Design notebook: a minibinder against a bacterial HNH endonuclease

The target was an HNH endonuclease from Bacteria, possibly one domain of the full protein. HNH endonucleases are enzymes that cut DNA. The binder was a small helical protein of 79 residues.

Target sequence: MPEIKTVKEHIAWSYANLAGAHNAVEVGAKKYGRLQYMIRARLFKGLASGSMSVGSIYDDEKIKYKYPKSCCYCGSIERLNMDHLIPRNRGGLDHADNIVWACTSCNSSKRDQDVLSWLKKKNVVPSILLLRRYLKLVLRYCTELNILEFPLEEAYKLDLPFELKNLPYKLEDLGERALWVEPISSAEKLEAIKG

Starting binder sequence: DIEEDLDEVISALNAFAFYNLNEELAKKLMEFIDKFRKEKDSKKKAKIALAALKVFLEDEGPDEYIEEYVKIFEKYVKK

The predicted pose of the binder on its target:
């Protein structure tokens, strides 16, 4: 693990971890190996050495429409509404990248909590595509606040609409068998974990 | 063995393109990946992968692991 000192490095490392985890899912790896570690190291080097280029949000919107509509938190296909991933009353923008599908139950339960904190309380690992969108939003927010170069310990003291401590800065935090590209129902997740 | 190396490289290039180190590189990589996936002949697949790896190295700079695959595929293509 490289030395992580700044908010920028923390976000970059978390995003690189996500890419490694996504590759593991795509190739059917049972555990993280040389390939995932190489992908993480190379992406982190590229992100850390230049501008943080995590791609355009337009790509994430295209992905959203490639899959059947479902709750981005639990995978339910029932009673869906558009909702803000970072709540508006916490500074979330009315921007397409901050708009997700959420079922009525998840929306009511989450309210204006940080999504990662809320899912952690529910003992739910967020999907790869949810984490990807969330990390892009966190990056944008931190860029607009001009805090990317802040020491991470100082940034933890800030009142932000998200918890920097909850970003997946370790591959182990992403799990090995519980990860999904898109959200799936709790019943389907339980079956895949057993299998 | 060569097929395993080809599959590993393509999956890594796909990860780099999907996670967008920069949009121009990602677009180029996806074009190579699309060509690779349509090809059945292992030598032609290796030529495509080699071209993609060289574009990656030119844009992102030296990388010991990527250069290892370049050597493997260069040797294979010459057979």
């Amino acid at each position: 693990m490289p030395e992580i000192k700044t908010v920028k490095e923390h976000i970059a490392w978390s995003y690189a971890n996500l890419a490694g985890a996504h590759n593991a899912v795509e190739v059917g790896a049972k555990k993280y190996g040389r390939l995932q570690y190489m992908i993480r190291a190379r992406l982190f080097k590229g992100l850390a050495s230049g501008s943080m280029s995590v791609g355009s949000i337009y790509d994430d919107e295209k992905i959203k429409y490639k899959y059947p509509k479902s709750c981005c938190y639990c995978g339910s296909i029932e009673r869906l509404n558009m909702d803000h991933l970072i709540p508006r009353n916490r500074g979330g923008l009315d921007h397409a990248d901050n708009i997700v599908w959420a079922c009525t139950s998840c929306n009511s339960s989450k309210r204006d909590q940080d999504v990662l904190s809320w899912l952690k309380k529910k003992n739910v690992v967020p999907s790869i595509l949810l984490l990807r969108r969330y990390l892009k939003l966190v990056l944008r927010y931190c860029t607009e606040l001009n805090i990317l170069e802040f020491p991470l310990e100082e940034a933890y003291k800030l009142d932000l609409p998200f918890e920097l401590k909850n970003l997946p800065y370790k591959l182990e935090d992403l799990g090995e068998r519980a990860l999904w590209v898109e959200p799936i129902s709790s019943a389907e997740k339980l079956e895949a974990i057993k299998g | 063995d060569i097929e395993e190396d080809l599959d590993e490289v393509i999956s890594a290039l796909n990860a780099f393109a999907f996670y967008n180190l920069n949009e121009e590189l990602a677009k180029k990589l996806m074009e190579f990946i699309d060509k690779f996936r349509k090809e059945k002949d292992s030598k032609k697949k290796a030529k495509i992968a080699l071209a993609a790896l060289k574009v990656f190295l030119e844009d992102e700079g030296p990388d010991e692991y990527i250069e290892e695959y370049v050597k493997i595929f260069e040797k294979y293509v010459k057979k």

Every structure below, and every rise, fall or standstill in binding, was computed, not measured.

In the starting design, helix 1 of the binder lay along the target's helices. Its Phe16 sat among target Met38, Ile39, Arg42 and Leu43. Phe18 sat among target His22, Ile63, Leu129 and Arg132, and its backbone hydrogen-bonded to Arg132. Tyr19 covered target Tyr15, Leu18, Ala19 and His22, with hydrogen bonds to Tyr15 (from its backbone) and His22. Ala12 and Ala15 rested on target Ile39, Glu8 on target Leu35, and Ser11 hydrogen-bonded to target Asn23. In the loop after helix 1, Leu21 touched target Leu47. Farther along the binder, Phe56, Glu60 and Asp63 gathered around target Arg42, and Tyr65 lay against target Arg34 and Met38. This was the first running best.

1. Design 1 carried two edits, lysine in place of Phe56 and arginine in place of Tyr65. Once they were adopted, the binder was predicted to bind the target far more loosely, so the starting design remained the running best. Phe56, on helix 3, had lain against target Arg42; Lys56 found no steady partner. Tyr65, on helix 4, had covered target Arg34 and Met38; Arg65 ended up close to Arg34. Charge is the likely reason, since both edits brought positive side chains to a surface already rich in arginine. The edits were not tested apart.

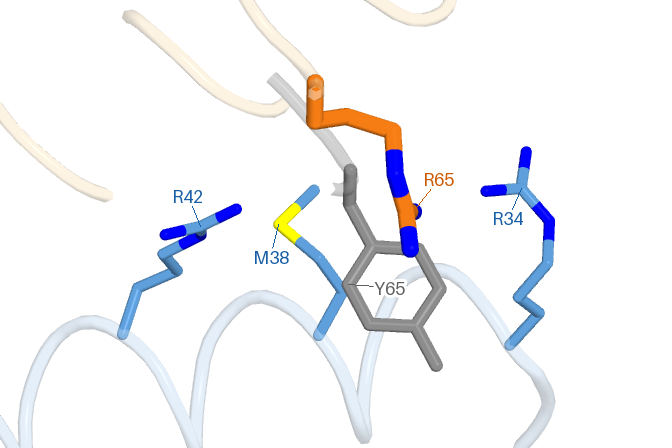
Arginine in place of Tyr65, with the old side chain in gray, the new one in orange, and target Arg34, Met38 and Arg42 in blue. These views use one predicted model apiece and draw its polar contacts as dashes; the text counts only contacts that most of the models share.

2. Design 2 put serine in place of Leu21 and valine in place of Phe56. Predicted binding to the target under these edits was impaired, and the running best was unchanged. Leu21, in the loop after helix 1, gave up target Leu47, while Ser21 hydrogen-bonded to target Ser53, both to its side chain and to its backbone. Val56 made no steady contact where Phe56 had met target Arg42. Valine was probably too small to replace the phenylalanine ring, though the pair cannot be pulled apart.

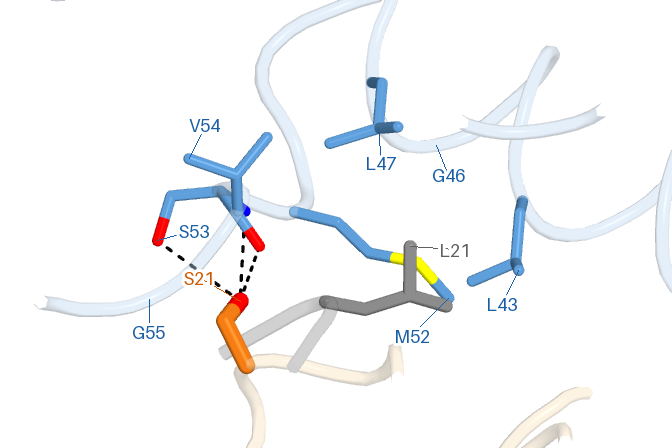
Serine in place of Leu21, with target Leu43, Gly46, Leu47, Met52, Ser53, Val54 and Gly55.

3. Design 3 put tryptophan in place of Tyr19 and histidine in place of Tyr65. Predicted binding by this variant resembled that of the running best, which was kept. Trp19, on helix 1, held all of tyrosine's contacts, including both hydrogen bonds, and reached target Ile128 and Arg132 as well. His65 kept target Met38 but let go of Arg34, while the binder's Glu8 formed a salt bridge with that same arginine. The likely reason for the even result is that one large aromatic ring stood in for another at position 19.

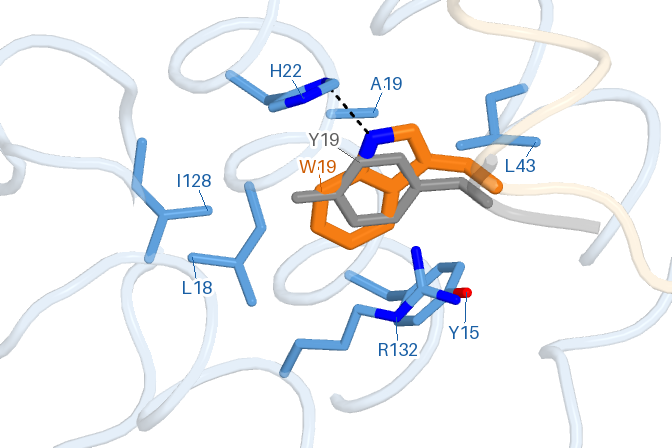
Tryptophan in place of Tyr19, with target Tyr15, Leu18, Ala19, His22, Leu43, Ile128 and Arg132.

4. Design 4 put tryptophan in place of Phe18 and valine in place of Tyr19. Once they were adopted, the binder was predicted to bind far more loosely, and the running best stood. Trp18 kept its backbone hydrogen bond to target Arg132 but lost Leu129. Val19 touched target Tyr15, Ala19 and Leu43, without tyrosine's hydrogen bonds and without Leu18 or His22. Nearby, Ala12 came off target Ile39 and Phe56 off Arg42. Valine, small and nonpolar, probably could not do the work of tyrosine; how much Trp18 added to the loss is unknown.

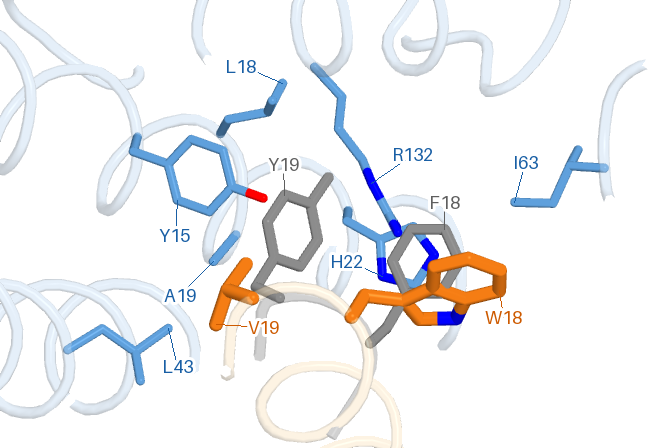
Valine in place of Tyr19 and tryptophan in place of Phe18, with target Tyr15, Leu18, Ala19, His22, Leu43, Ile63 and Arg132.

5. Design 5 had a single edit, arginine in place of Glu68. Predicted binding to the target was preserved, and the running best was retained. Glu68, on helix 4, had made only a marginal contact with target Arg34, and Arg68 made no steady contact at all. Even a reversal of charge had little effect, probably because this position sits at the margin of the interface.

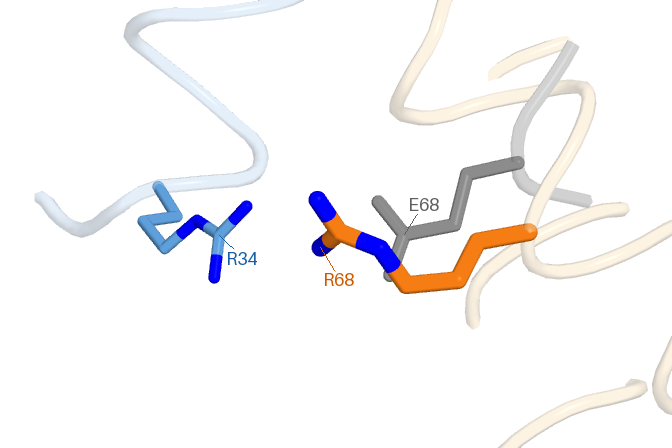
Arginine in place of Glu68, with target Arg34.

6. Design 6 put histidine in place of Tyr19 and asparagine in place of Leu21. Predicted binding by this variant resembled that of the running best, which stayed in place. His19 hydrogen-bonded to target Tyr15 and His22 but no longer reached Leu18. Asn21 paired backbone to backbone with target Ser53 and lay against Val54 and Gly55, while the neighboring Asn20 hydrogen-bonded to the backbone of Ser53. Phe18 lost target Leu129, and Tyr65 lost Arg34. Gains in the loop may have been offset by losses on the helices.

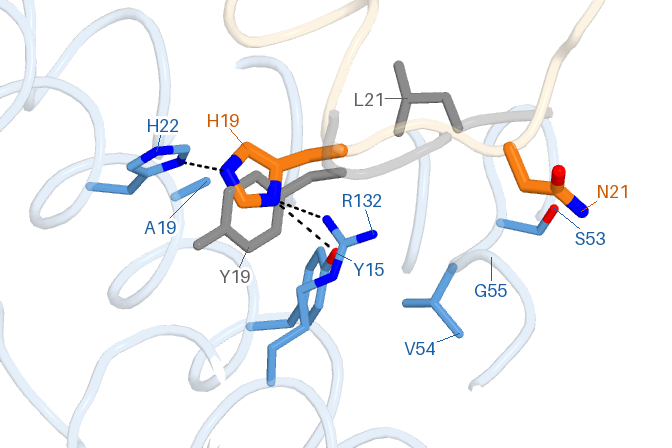
Histidine in place of Tyr19 and asparagine in place of Leu21, with target Tyr15, Ala19, His22, Ser53, Val54, Gly55 and Arg132.

7. Design 7 put glutamate in place of Phe16 and methionine in place of Leu21. Once they were adopted, the binder was predicted to bind far more loosely, and the running best did not change. Phe16 had sat among target Met38, Ile39, Arg42 and Leu43; Glu16 made only slight contact with the last two. Met21 kept target Leu47 and added Ser53. Ala12 also lost target Ile39, and Glu60 its backbone hydrogen bond to Arg42. A charged side chain was probably a poor fit among so many nonpolar ones, even with an arginine close by.

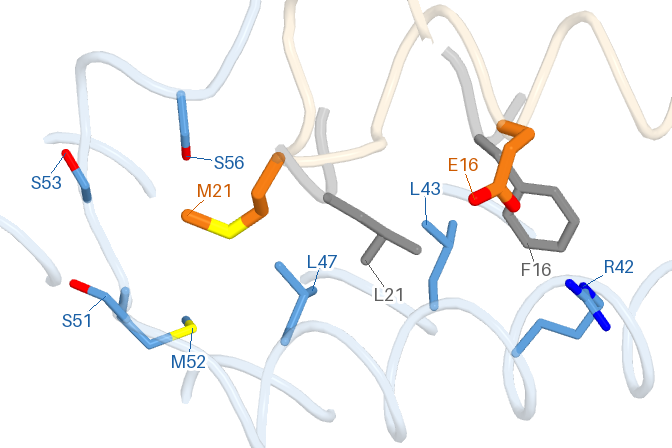
Methionine in place of Leu21 and glutamate in place of Phe16, with target Arg42, Leu43, Leu47, Ser51, Met52, Ser53 and Ser56.

8. Design 8 had one edit, glycine in place of Tyr65. Predicted binding to the target was preserved, with no change of running best. Tyr65 had covered target Arg34 and Met38, and Gly65 left only a trace of contact with Met38. The binder's Tyr69 moved onto Met38 instead, which may be why losing a whole side chain cost so little.

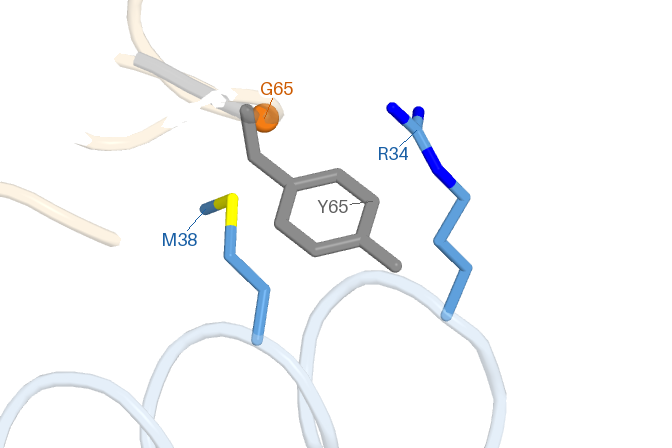
Glycine in place of Tyr65, with target Arg34 and Met38.

9. Design 9 put asparagine in place of Leu21, this time alone. Predicted binding by this variant surpassed that of the running best, and it became the new running best. Leu21 had touched target Leu47; Asn21 paired backbone to backbone with target Ser53 and lay against Ser53 and Gly55. Asn20 gained a hydrogen bond to the backbone of Ser53, and Phe56 shifted from target Arg42 to Met52. A polar side chain probably suits this loop of serine and glycine better than a greasy one. Serine at 21 had fared worse, but only alongside the loss of Phe56.

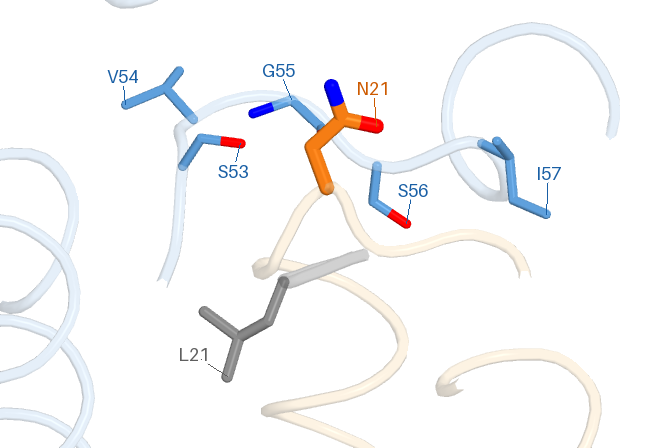
Asparagine in place of Leu21, with the old binder laid onto the new pose and target Ser53, Val54, Gly55, Ser56 and Ile57.

10. Design 10, built on the Asn21 binder, put glutamine in place of Phe18 and asparagine in place of Glu60. Once they were adopted, the binder was predicted to bind more loosely, and the Asn21 binder remained the running best. Phe18 had held target His22, Leu129 and Arg132; Gln18 made only faint contacts and lost the backbone hydrogen bond to Arg132. Asn60 kept its own backbone hydrogen bond to target Arg42 but gave up Met52. Polar glutamine was probably a weak stand-in for an aromatic ring, though Asn60 may have contributed.

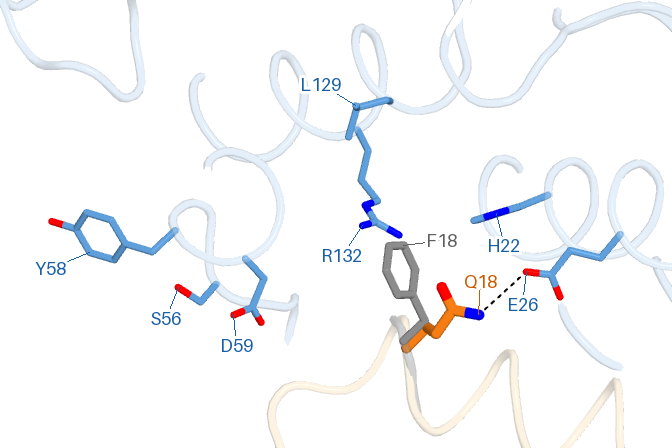
Glutamine in place of Phe18, with target His22, Glu26, Ser56, Tyr58, Asp59, Leu129 and Arg132.

11. Design 11 put methionine in place of Ala15 and glutamine in place of Glu60. Predicted binding to the target was improved, and this became the new running best, carrying Met15, Asn21 and Gln60. Ala15, on helix 1, had touched only target Ile39; Met15 also reached His22, Asn23 and Glu26. Glu60 had given a backbone hydrogen bond to target Arg42 and touched Met52. Gln60 kept Met52, lay against Ser51, and hydrogen-bonded to Arg42 and to both the side chain and backbone of Ser51. Methionine's greater size probably helped it cover more of the target, but the two edits were never separated.

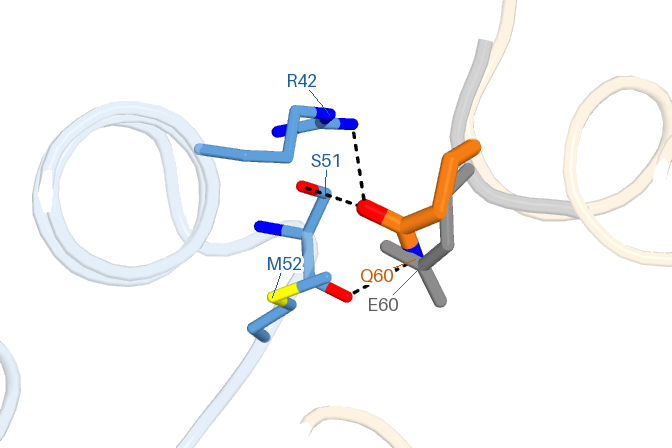
Glutamine in place of Glu60, with target Arg42, Ser51 and Met52.

12. Design 12 put isoleucine in place of Glu8 and tyrosine in place of Phe18. Predicted binding by this variant trailed that of the running best, which was kept. Ile8 traded target Leu35 for Met38, and Tyr65 lost Met38. Tyr18 kept target His22 and the backbone hydrogen bond to Arg132, but its side chain left Ile63, Leu129 and Arg132. Tyrosine's added hydroxyl was probably unwelcome beside nonpolar Ile63 and Leu129, though Ile8 may share in the loss.

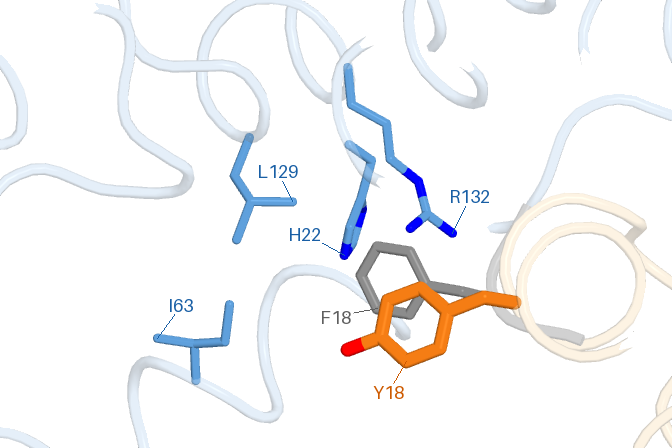
Tyrosine in place of Phe18, with target His22, Ile63, Leu129 and Arg132.

13. Design 13 put leucine in place of Glu8 and methionine in place of Tyr65. Once they were adopted, the binder was predicted to bind about as before, and the running best was unchanged. Leu8 kept target Leu35 and added Met38. Met65 also lay on Met38 but lost both the hydrogen bond to target Arg34 and the contact with it. Asp63 gained a salt bridge with target Lys45. New nonpolar contact may have balanced what was lost at Arg34.

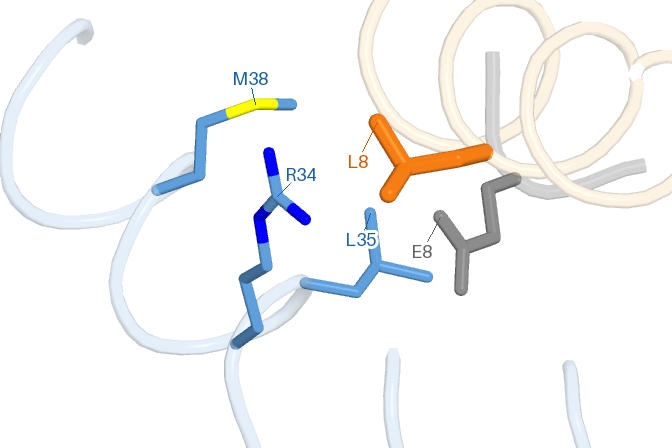
Leucine in place of Glu8, with target Arg34, Leu35 and Met38.

14. Design 14 had one edit, lysine in place of Phe18. Predicted binding to the target was impaired, and the running best held. Lys18 kept none of phenylalanine's contacts with target His22, Ile63, Leu129 and Arg132, nor the backbone hydrogen bond. Met15 lost target His22, and Asn14 its hydrogen bond to Glu26. A new salt bridge from Asp5 to target Arg34 did not make up the difference. A positive charge probably sat badly between nonpolar residues and an arginine.

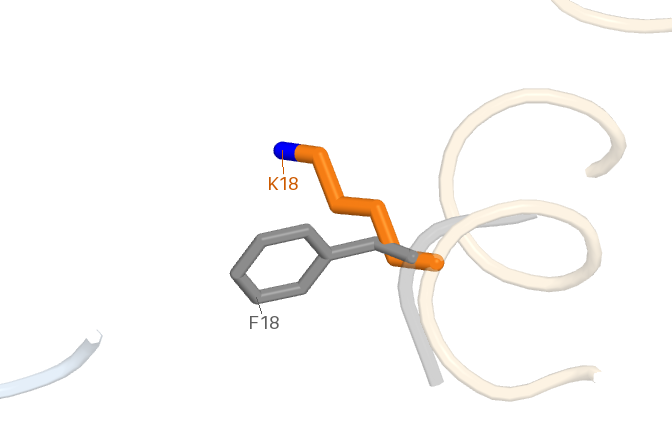
Lysine in place of Phe18, with the old binder laid onto the new pose and no target residue close enough to be drawn.

15. Design 15 put leucine in place of Asn21 and tryptophan in place of Asp63. Predicted binding by this variant trailed that of the running best by a wide margin, and the running best stood. Leu21 lost the backbone pairing with target Ser53 and made only slight contact there. Trp63 lay against target Met38 and Arg42 but could not keep aspartate's salt bridge with Arg42, and Gln60 lost its hydrogen bond to the same arginine. Phe16 and Tyr65 picked up new nonpolar contacts, which did not compensate. Losing the negative charge beside Arg42 probably hurt, but the share owed to each edit is unknown.

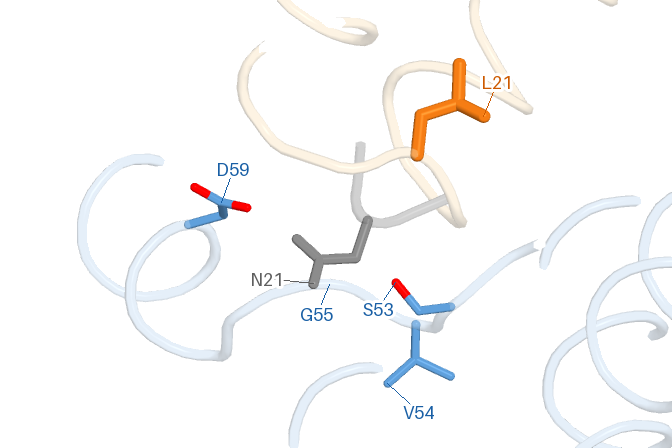
Leucine in place of Asn21, with target Ser53, Val54, Gly55 and Asp59.

The overall best was design 11, which differs from the starting binder by Met15, Asn21 and Gln60. It was predicted to bind far more tightly than the start.

Final binder sequence: DIEEDLDEVISALNMFAFYNNNEELAKKLMEFIDKFRKEKDSKKKAKIALAALKVFLEDQGPDEYIEEYVKIFEKYVKK

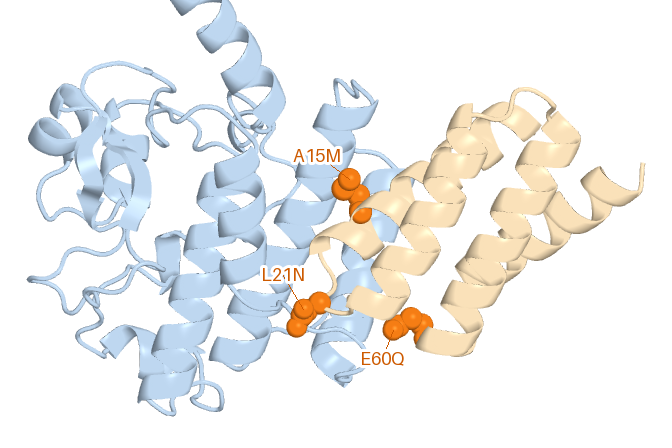
The whole final complex, with the target in pale blue, the binder in pale orange, and the side chains that differ from the start as orange spheres.

What this target wants from a binder

The predictions favor a first helix with aromatic side chains facing the target's helices. Position 18 gave the steadiest lesson: phenylalanine, set among target His22, Ile63, Leu129 and Arg132, was never bettered. Lysine was worse on its own, and tryptophan, glutamine and tyrosine were worse in company with other edits. Position 19 appears to want a large ring that can also hydrogen-bond to target Tyr15 and His22. Tryptophan and histidine were tolerated there in paired designs, whereas valine appeared in a much weaker one. Position 16 seems to need a nonpolar side chain, though only glutamate was tried, and only in a pair.

In the loop, asparagine at 21 was favored by itself, next to target Ser53 and Gly55. Methionine at 15 and glutamine at 60 were favored together, so neither can claim the gain alone. Around target Arg42, the predictions lean toward keeping Phe56 and the negative charge of Asp63, although every change there came with another edit.

Position 65 was forgiving: glycine alone cost nothing clear, and histidine and methionine were tolerated in pairs. Position 68 accepted a reversed charge, and leucine at 8 passed in a pair. What the predictions advise against is positive charge near target Arg34, Arg42 and Arg132 at positions that make real contact, and polar or charged side chains in place of the phenylalanines on helix 1.